The target is a sigma factor, one of the bacterial proteins that guide RNA polymerase to the start of genes; the chain used here may be only one domain of it. The binder is a minibinder of 82 residues.

Target sequence: MASKVKKEFFMATKKHLENYKQLHINIESLKLQIKNLKEFHLGDFMQGLSYDSIPISKTNSISNQVENELINLEEKIIEKQIELYEMEALKYTIDVSISNLKPIHKQIIRYRYIEGLEWSLIVDKVYLEERQLRERANQAISSISIALFGKKALIEQEPLFKMLDL

Starting binder sequence: PMEALGRLLDRAVRLWERTPPGGQRRVEELRERLLPVIVFFSAPLPAAEVVRRVFRRLDATPGFSPEFQAVVRAQRDKARRQ

Co-folded model of the target and the binder:
């Protein structure tokens, strides 16, 4: 039985797929930002504070300043790592929904949304007419939408009483 | 991934301990933000079932809100009744 999907869930699914390549890029960018923050060394900060120019009576104030900077740095690193895991959770959810597709649907979604190919190029790779390609892509998006949102994505279907007949 | 999330939670707790009282609220907010992520990755459900349950809440814009936490708890309760 072919299932119809409510427009709001179909469009939400399509939007997540359209954003997938950018999500992947943002995850990799965030990993680099975290790496750079972790490679920031207190030594570089302390080199900017010349000990020769600092009176002994100010060493406690400098120690408090250093501790505050360490706290701020650690807070920023933790915040970015949380953000990274949030993005990875979203990506994982999309990846699993794609992994459950039939082979032809998975291939089309990969070409379009993971590799970012234009429809005209995908036509040449999967040997379908463009209308057939777009129809198969819409079927794939509908399948992903059902996987993502469950029963609430479905439009009213064949009455249950048919499933109860033996 | 769960070991890394556990270590991240430990780091947040230790940061709270180091943070003067005036700044501890921001660190508490980070811990609150981390918990939905831990719940997400700790789910014992099959991959397809995990996708369906998580994404029922992430339908428009991804985010880890109190609403997300409530949805995850409801899905866990439903799964346990099976």
């Amino acid at each position: 039985m072919a299932s119809k999907v409510k427009k709001e869930f179909f469009m939400a699914t399509k939007k997540h797929l359209e954003n997938y390549k950018q999500l992947h890029i943002n995850i990799e960018s965030l990993k680099l930002q975290i790496k750079n923050l972790k490679e920031f060394h207190l030594g570089d900060f302390m080199q900017g504070l010349s000990y020769d120019s600092i009176p002994i009576s100010k060493t406690n104030s400098i120690s408090n300043q250093v501790e505050n900077e360490l706290i701020n740095l650690e807070e920023k690193i933790i915040e970015k790592q949380i953000e990274l895991y949030e993005m990875e959770a979203l990506k994982y959810t999309i990846d699993v929904s794609i992994s459950n597709l039939k082979p032809i649907h998975k291939q089309i979604i990969r070409y379009r949304y993971i590799e970012g190919l234009e429809w005209s190029l995908i036509v040449d790779k999967v040997y379908l007419e463009e209308r057939q390609l777009r129809e198969r892509a819409n079927q794939a998006i509908s399948s992903i939408s059902i996987a993502l949102f469950g029963k609430k994505a479905l439009i009213e279907q064949e009455p249950l009483f048919k499933m109860l007949d033996l | 991934p769960m070991e890394a999330l556990g270590r991240l939670l430990d780091r947040a707790v230790r940061l709270w301990e180091r943070t003067p009282p005036g700044g501890q609220r921001r660190v508490e907010e980070l811990r609150e933000r981390l918990l939905p992520v831990i719940v997400f990755f700790s789910a014992p459900l099959p991959a397809a079932e995990v996708v369906r349950r998580v994404f029922r809440r992430l339908d428009a814009t991804p985010g880890f809100s109190p609403e997300f936490q409530a949805v995850v708890r409801a899905q866990r309760d439903k799964a346990r009744r099976q």

The binder sits against helices of the target, mostly along the stretch from E67 to T93, with K38 and M163 contributed from elsewhere in the chain. This surface has two characters. One is acidic: E67, E74, E75, E79 and E86. The other is greasy and aromatic: I71, I78, I82, Y85, A89 and Y92.

The starting binder matches both. From its helix 1, L5, L8 and L15 cover target isoleucines and Y85, while R11 and R18 form salt bridges with the target's E74 and E67. From its helix 2, R26 and R33 pair with target glutamates, and L30, L34, V37, F40 and F41 supply the greasy contacts.

Everything below is computed: structures come from a prediction model, and that model's interface score, not a laboratory assay, decides how each design is judged. Each design is compared with the reference, meaning the best design so far.

### Design 1: F40Y

True or false: the F40Y variant binds the target less tightly than the reference does?

True; it is predicted to bind far less tightly, and the reference stays as it was. In the reference, the binder's F40 lies on helix 2 against the target's A89 and Y92. With Y40, the model no longer offers a pose it trusts, so there are no new contacts to compare. The substitution keeps the ring but adds a polar hydroxyl, which may suit this greasy patch poorly.

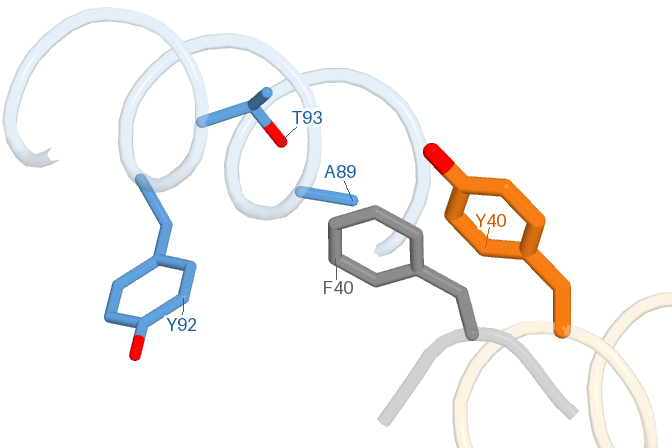
Close-up of F40Y, with the old side chain in gray, the new one in orange and the target's A89, Y92 and T93 in blue. Each close-up shows one of several predicted models, with close polar atoms joined by dashes; only those that persist from model to model count as bonds in the text.

### Design 2: R26Q

With the R26Q variant, does the binder become less sticky toward the target?

Yes, much less sticky, according to the prediction, and the substitution is dropped. The binder's R26, on helix 2, makes a salt bridge with the target's E75. Glutamine is polar but carries no charge, so it cannot replace that salt bridge. This is a likely reason for the large drop, though the new pose is too uncertain to show what Q26 does instead.

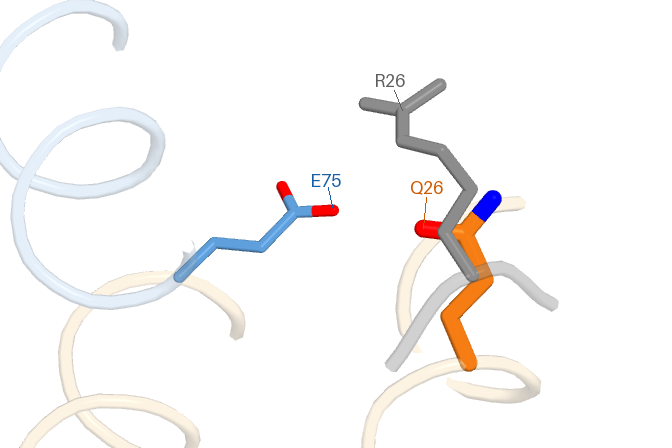
Close-up of R26Q, the variant laid onto the earlier design's pose, with the target's E75.

### Design 3: R18M, F55R and R56Y

Would R18M, F55R and R56Y together be considered an affinity-maturing change?

No; the trio is predicted to erode affinity severely, and the reference is unchanged. The binder's R18, on helix 1, bridges to the target's E67 and rests on I71. F55, on helix 3, touches the target's T93, while R56 has no lasting contact. Methionine could still offer I71 a greasy surface, but it has no charge for E67, which may be part of the problem. No reliable pose emerges, and the three substitutions cannot be told apart.

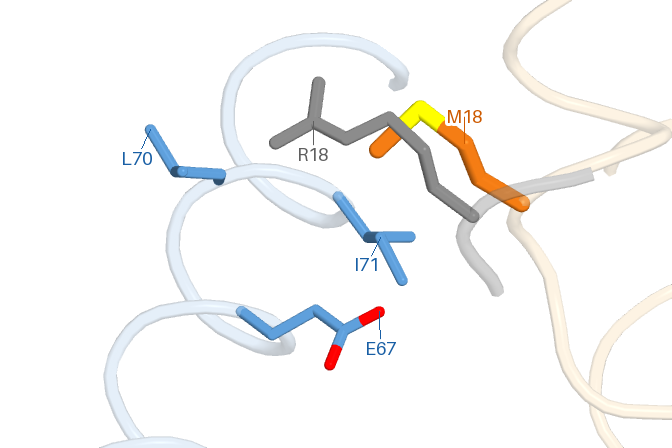
Close-up of R18M, with the target's E67, L70 and I71.

### Design 4: L34F

Does the L34F variant hold on to the target more tightly?

Seemingly not; its predicted grip loosens greatly, and L34 stays. This leucine sits on the binder's helix 2, against the target's I82. Phenylalanine is just as greasy but bulkier, so the extra size may be hard to fit here. That remains a guess, because the model settles on no dependable arrangement for F34.

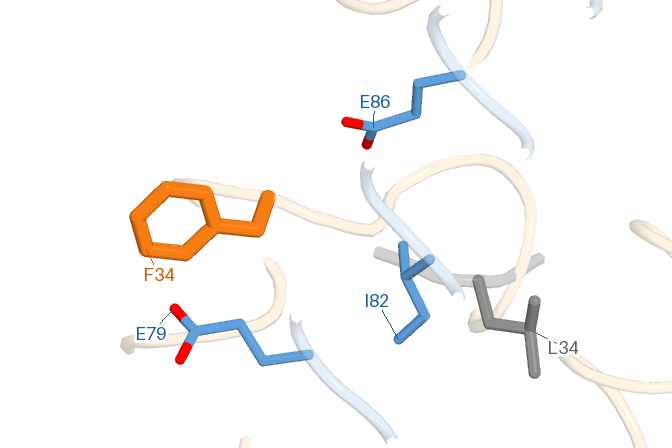
Close-up of L34F, the variant laid onto the earlier design's pose, with the target's E79, I82 and E86.

### Design 5: F41V

True or false: swapping in F41V makes the binder hold the target less tightly than the reference?

True, and by a wide margin in the prediction, so F41 is kept. The binder's F41, on helix 2, covers the target's Y85 and A89. Valine is greasy too, but it is much smaller and has no aromatic ring. It probably leaves part of that surface uncovered, although the variant's pose is too unsure to confirm this.

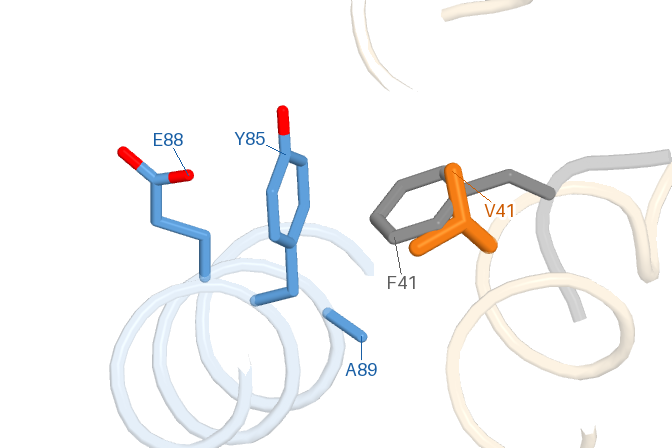
Close-up of F41V, with the target's Y85, E88 and A89.

### Design 6: R7A

Does the R7A substitution leave the binder less sticky toward the target?

No, it is predicted to become stickier, and A7 is carried forward in a new reference. The binder's position 7 is on helix 1, and neither the old arginine nor the new alanine keeps a contact with the target. The predicted pose does shift, but the contacts at this position don't explain the gain.

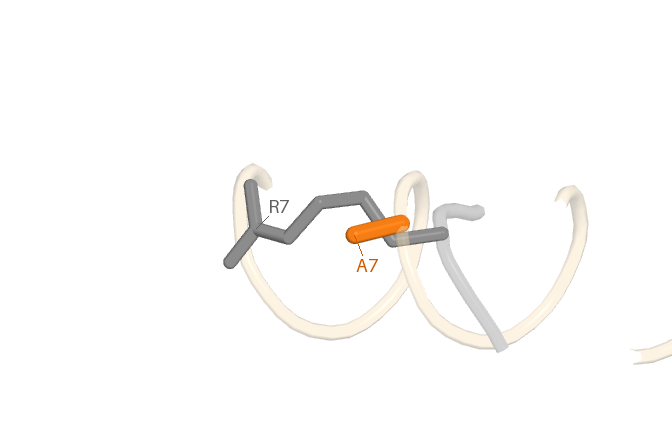
Close-up of R7A, where no target residue is close enough to be drawn.

### Design 7: L5Y, L15N and R33Q

Would the combination of L5Y, L15N and R33Q count as affinity maturation?

No; predicted affinity falls steeply, and the reference holds its place. All three positions work at the interface. The binder's L5 meets the target's Y85, and L15 lies among I71, E74, E75 and I78. On helix 2, R33 bridges to E79 and E86 and also covers I82. The set trades a greasy side chain for a polar one at L15 and a charged one for a neutral one at R33, and either loss could hurt. With no trustworthy pose, the blame cannot be divided.

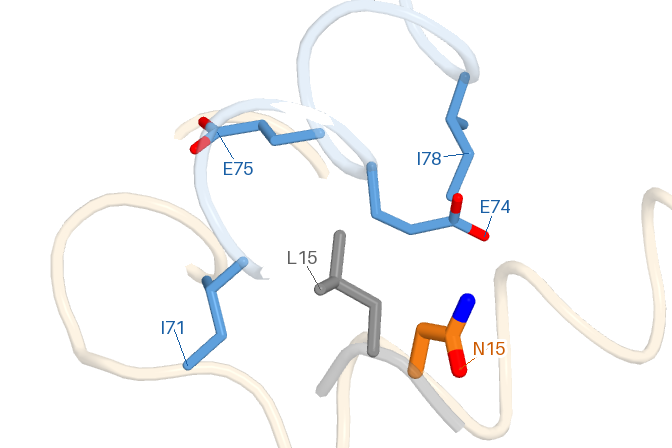
Close-up of L15N, the variant laid onto the earlier design's pose, with the target's I71, E74, E75 and I78.

### Design 8: L30M, A47I and A60S

Does the variant with L30M, A47I and A60S hold on to the target more tightly?

Seemingly not; the prediction has it gripping far more weakly, and none of the three is kept. Only the binder's L30, on helix 2, touches the target beforehand, resting on E79 and I82. A47, in a loop, and A60, on helix 3, have no steady contact. Methionine is greasy like leucine, so lost greasiness is not an obvious cause. The model gives no firm pose, and the contacts leave the result unexplained.

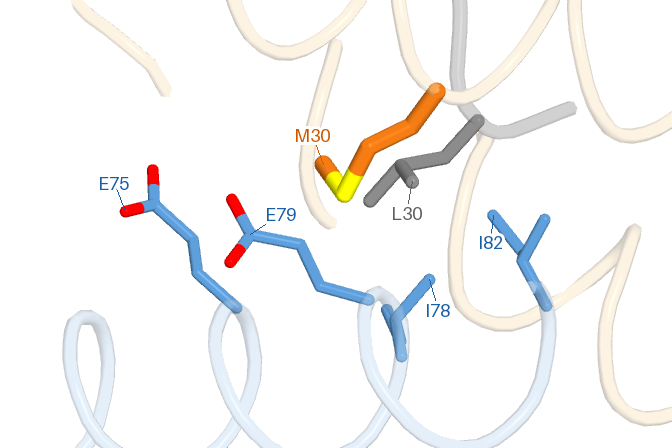
Close-up of L30M, with the target's E75, I78, E79 and I82.

### Design 9: P1M, P36R and P44R

True or false: with P1M, P36R and P44R, the binder holds the target less tightly than the reference does?

False; it is predicted to bind more tightly, and all three substitutions join the reference alongside A7. None of the three prolines has a steady contact with the target. Their replacements all do: M1 reaches the target's Y85, R36 lies against M163, and R44 against Y92. The binder's F41 also moves its contact from Y85 to Y92, and R33 no longer packs against E86. The longer side chains probably help by covering more of the target, but the share owed to each is unknown.

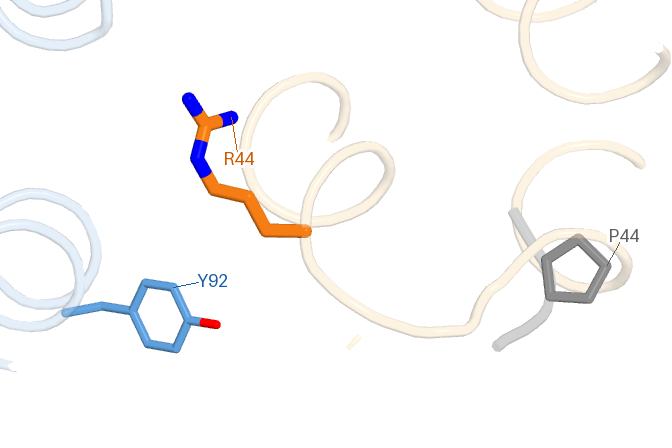
Close-up of P44R, the old binder laid onto the new pose, with the target's Y92.

### Design 10: R14D, R44F and V54I

If R14D, R44F and V54I go in together, does the binder become less sticky toward the target?

No, it is predicted to be about equally sticky, and the reference stays put. The binder's positions 14 and 54 make no lasting contact before or after. At position 44, on helix 2, phenylalanine rests on the target's Y92 just as arginine does. An aromatic ring and a long arginine can both lie against a tyrosine, which may be why little changes.

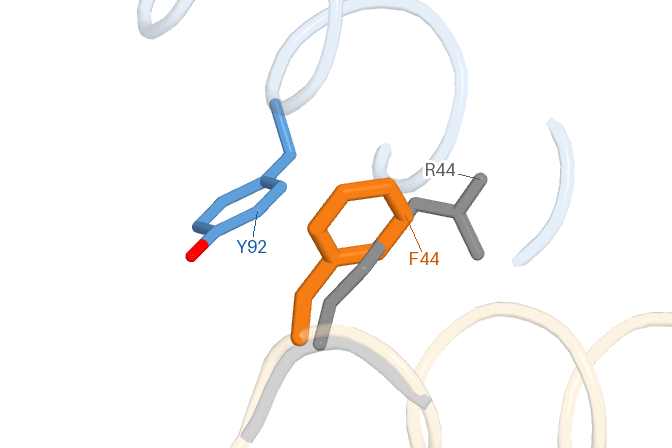
Close-up of R44F, with the target's Y92.

### Design 11: R36L, F40L and L45I

Would R36L, F40L and L45I be considered an affinity-maturing set?

No; it is expected to erode affinity, plainly though not drastically, so the reference remains. The binder's L36 loses the contact that R36 makes with the target's M163. L40 gives up A89 and Y92 for a faint touch on L154, and I45 loses the slight brush that L45 has with Y92. Leucine is smaller than phenylalanine and has no ring, which may weaken the hold at position 40, but the three effects cannot be separated.

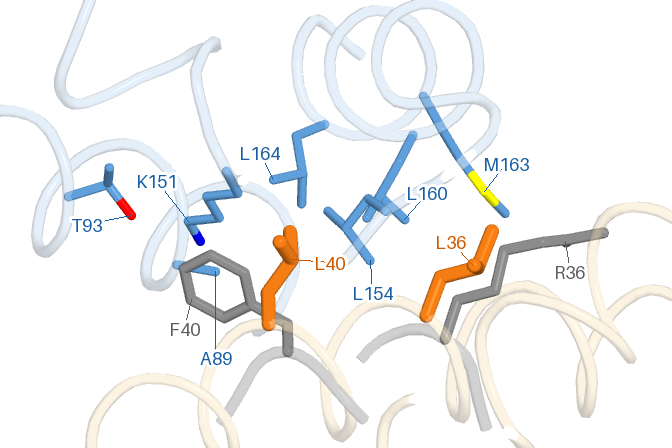
Close-up of F40L and R36L, with the target's A89, T93, K151, L154, L160, M163 and L164.

### Design 12: L30F

Does the L30F variant grip the target more tightly?

Seemingly not; its predicted grip is far looser, and L30 is retained. Yet the binder's F30 still covers the target's E79 and I82, and even adds E75. The contacts alone would not suggest a large loss, and they don't explain it. A longer contact list is evidently no guarantee of a better prediction.

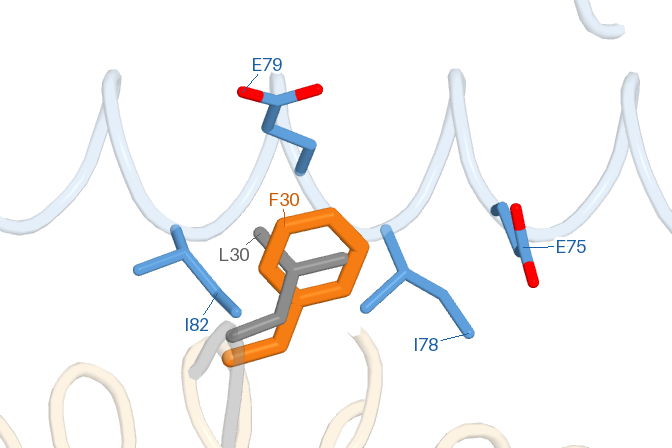
Close-up of L30F, with the target's E75, I78, E79 and I82.

### Design 13: G6A

True or false: the G6A variant binds less tightly than the reference?

False; binding is predicted to be roughly equal, and the reference keeps G6. This position, on the binder's helix 1, has no steady contact with the target either way. Adding one small methyl group where nothing touches the target would be expected to matter little.

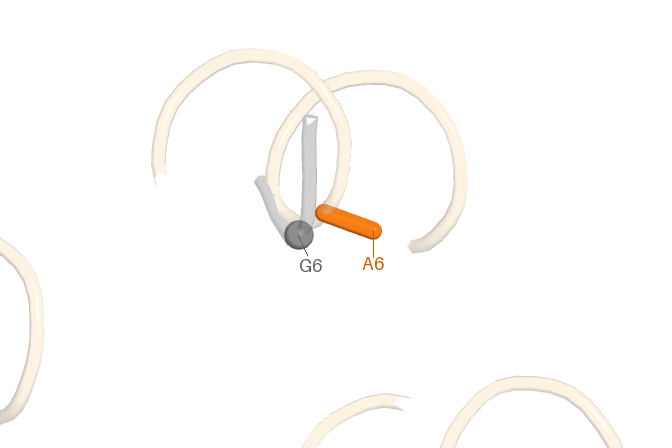
Close-up of G6A, where no target residue is close enough to be drawn.

### Design 14: P20I, R36F and L45E

With P20I, R36F and L45E, does the binder lose stickiness toward the target?

Yes, it is predicted to be plainly less sticky, and the reference is unchanged. The binder's F36 makes no steady contact, where R36 lies against the target's M163. I20 and E45 lose the light touches that P20 has with N68 and I71, and L45 with Y92. R11 also stops packing on I78. Several small contacts vanish together, which may add up, but no single substitution can be blamed.

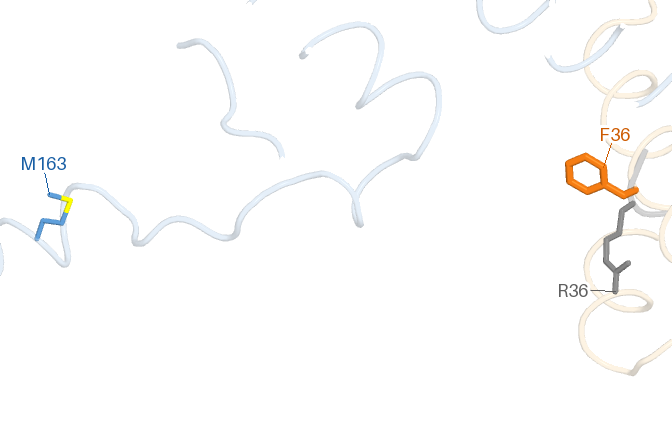
Close-up of R36F, with the target's M163.

### Design 15: L15Q, L30S and F41V

Would L15Q, L30S and F41V together mature the binder's affinity?

No; they are predicted to erode it heavily, and the reference stands. The binder's Q15 hydrogen-bonds to the backbone of the target's I71 and still packs on E74, E75 and I78. S30 merely grazes E79 and I82, and V41 grazes A89. The pose shifts as well: F40 gains T93 and R44 gains a hydrogen bond to the backbone of L148, but M1 loses Y85, and the salt bridges from R18 to E67 and from R33 to E79 disappear. Smaller or more polar side chains probably cover the greasy surface less well, though the trio cannot be untangled.

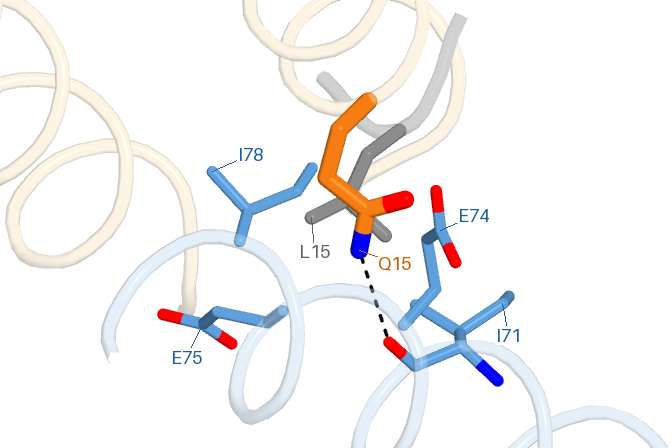
Close-up of L15Q, with the target's I71, E74, E75 and I78.

### The final design

The best design overall is the one reached with R7A and then P1M, P36R and P44R. It is predicted to be far better than the starting binder, with a confidently modelled interface.

Final binder sequence: MMEALGALLDRAVRLWERTPPGGQRRVEELRERLLRVIVFFSARLPAAEVVRRVFRRLDATPGFSPEFQAVVRAQRDKARRQ

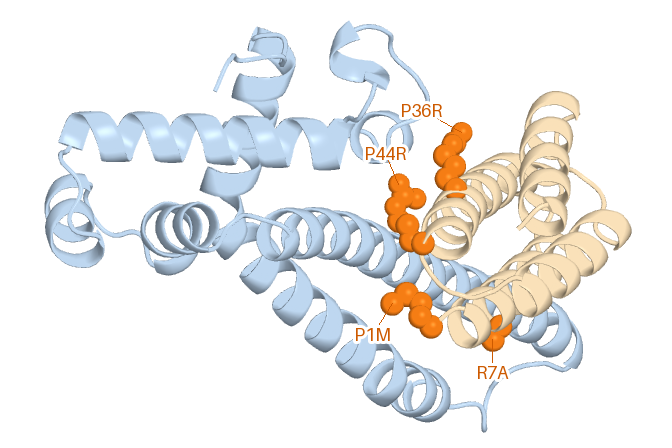
The whole final complex, with the target in pale blue, the binder in pale orange, and the side chains that differ from the start as orange spheres.

### What this target wants from a binder

The predictions favor a binder that answers both halves of the site. Toward the target's glutamates, they favor arginine. R26 has the clearest support, since R26Q alone is costly. R18 and R33 also form salt bridges, but they were changed only alongside other residues, so their individual value is less certain.

Along the greasy ridge, the predictions favor keeping the binder's side chains closely as they are. L34 and L30 each do badly as phenylalanine, so bulk is best avoided there. F40 does badly as tyrosine, and F41 as valine, which points to a greasy aromatic at both. L15 probably wants to stay greasy, since both polar replacements sit in poor designs, though always with company.

At the edges there is more freedom. Position 44 seems to accept arginine or phenylalanine against the target's Y92. Arginine at 36 reaches M163, while leucine and phenylalanine do not, though both were tested in mixed sets. M1 adds a contact with Y85, but its own worth is untested. Away from the target, G6A changes little while R7A helps, so a residue without contacts can still matter.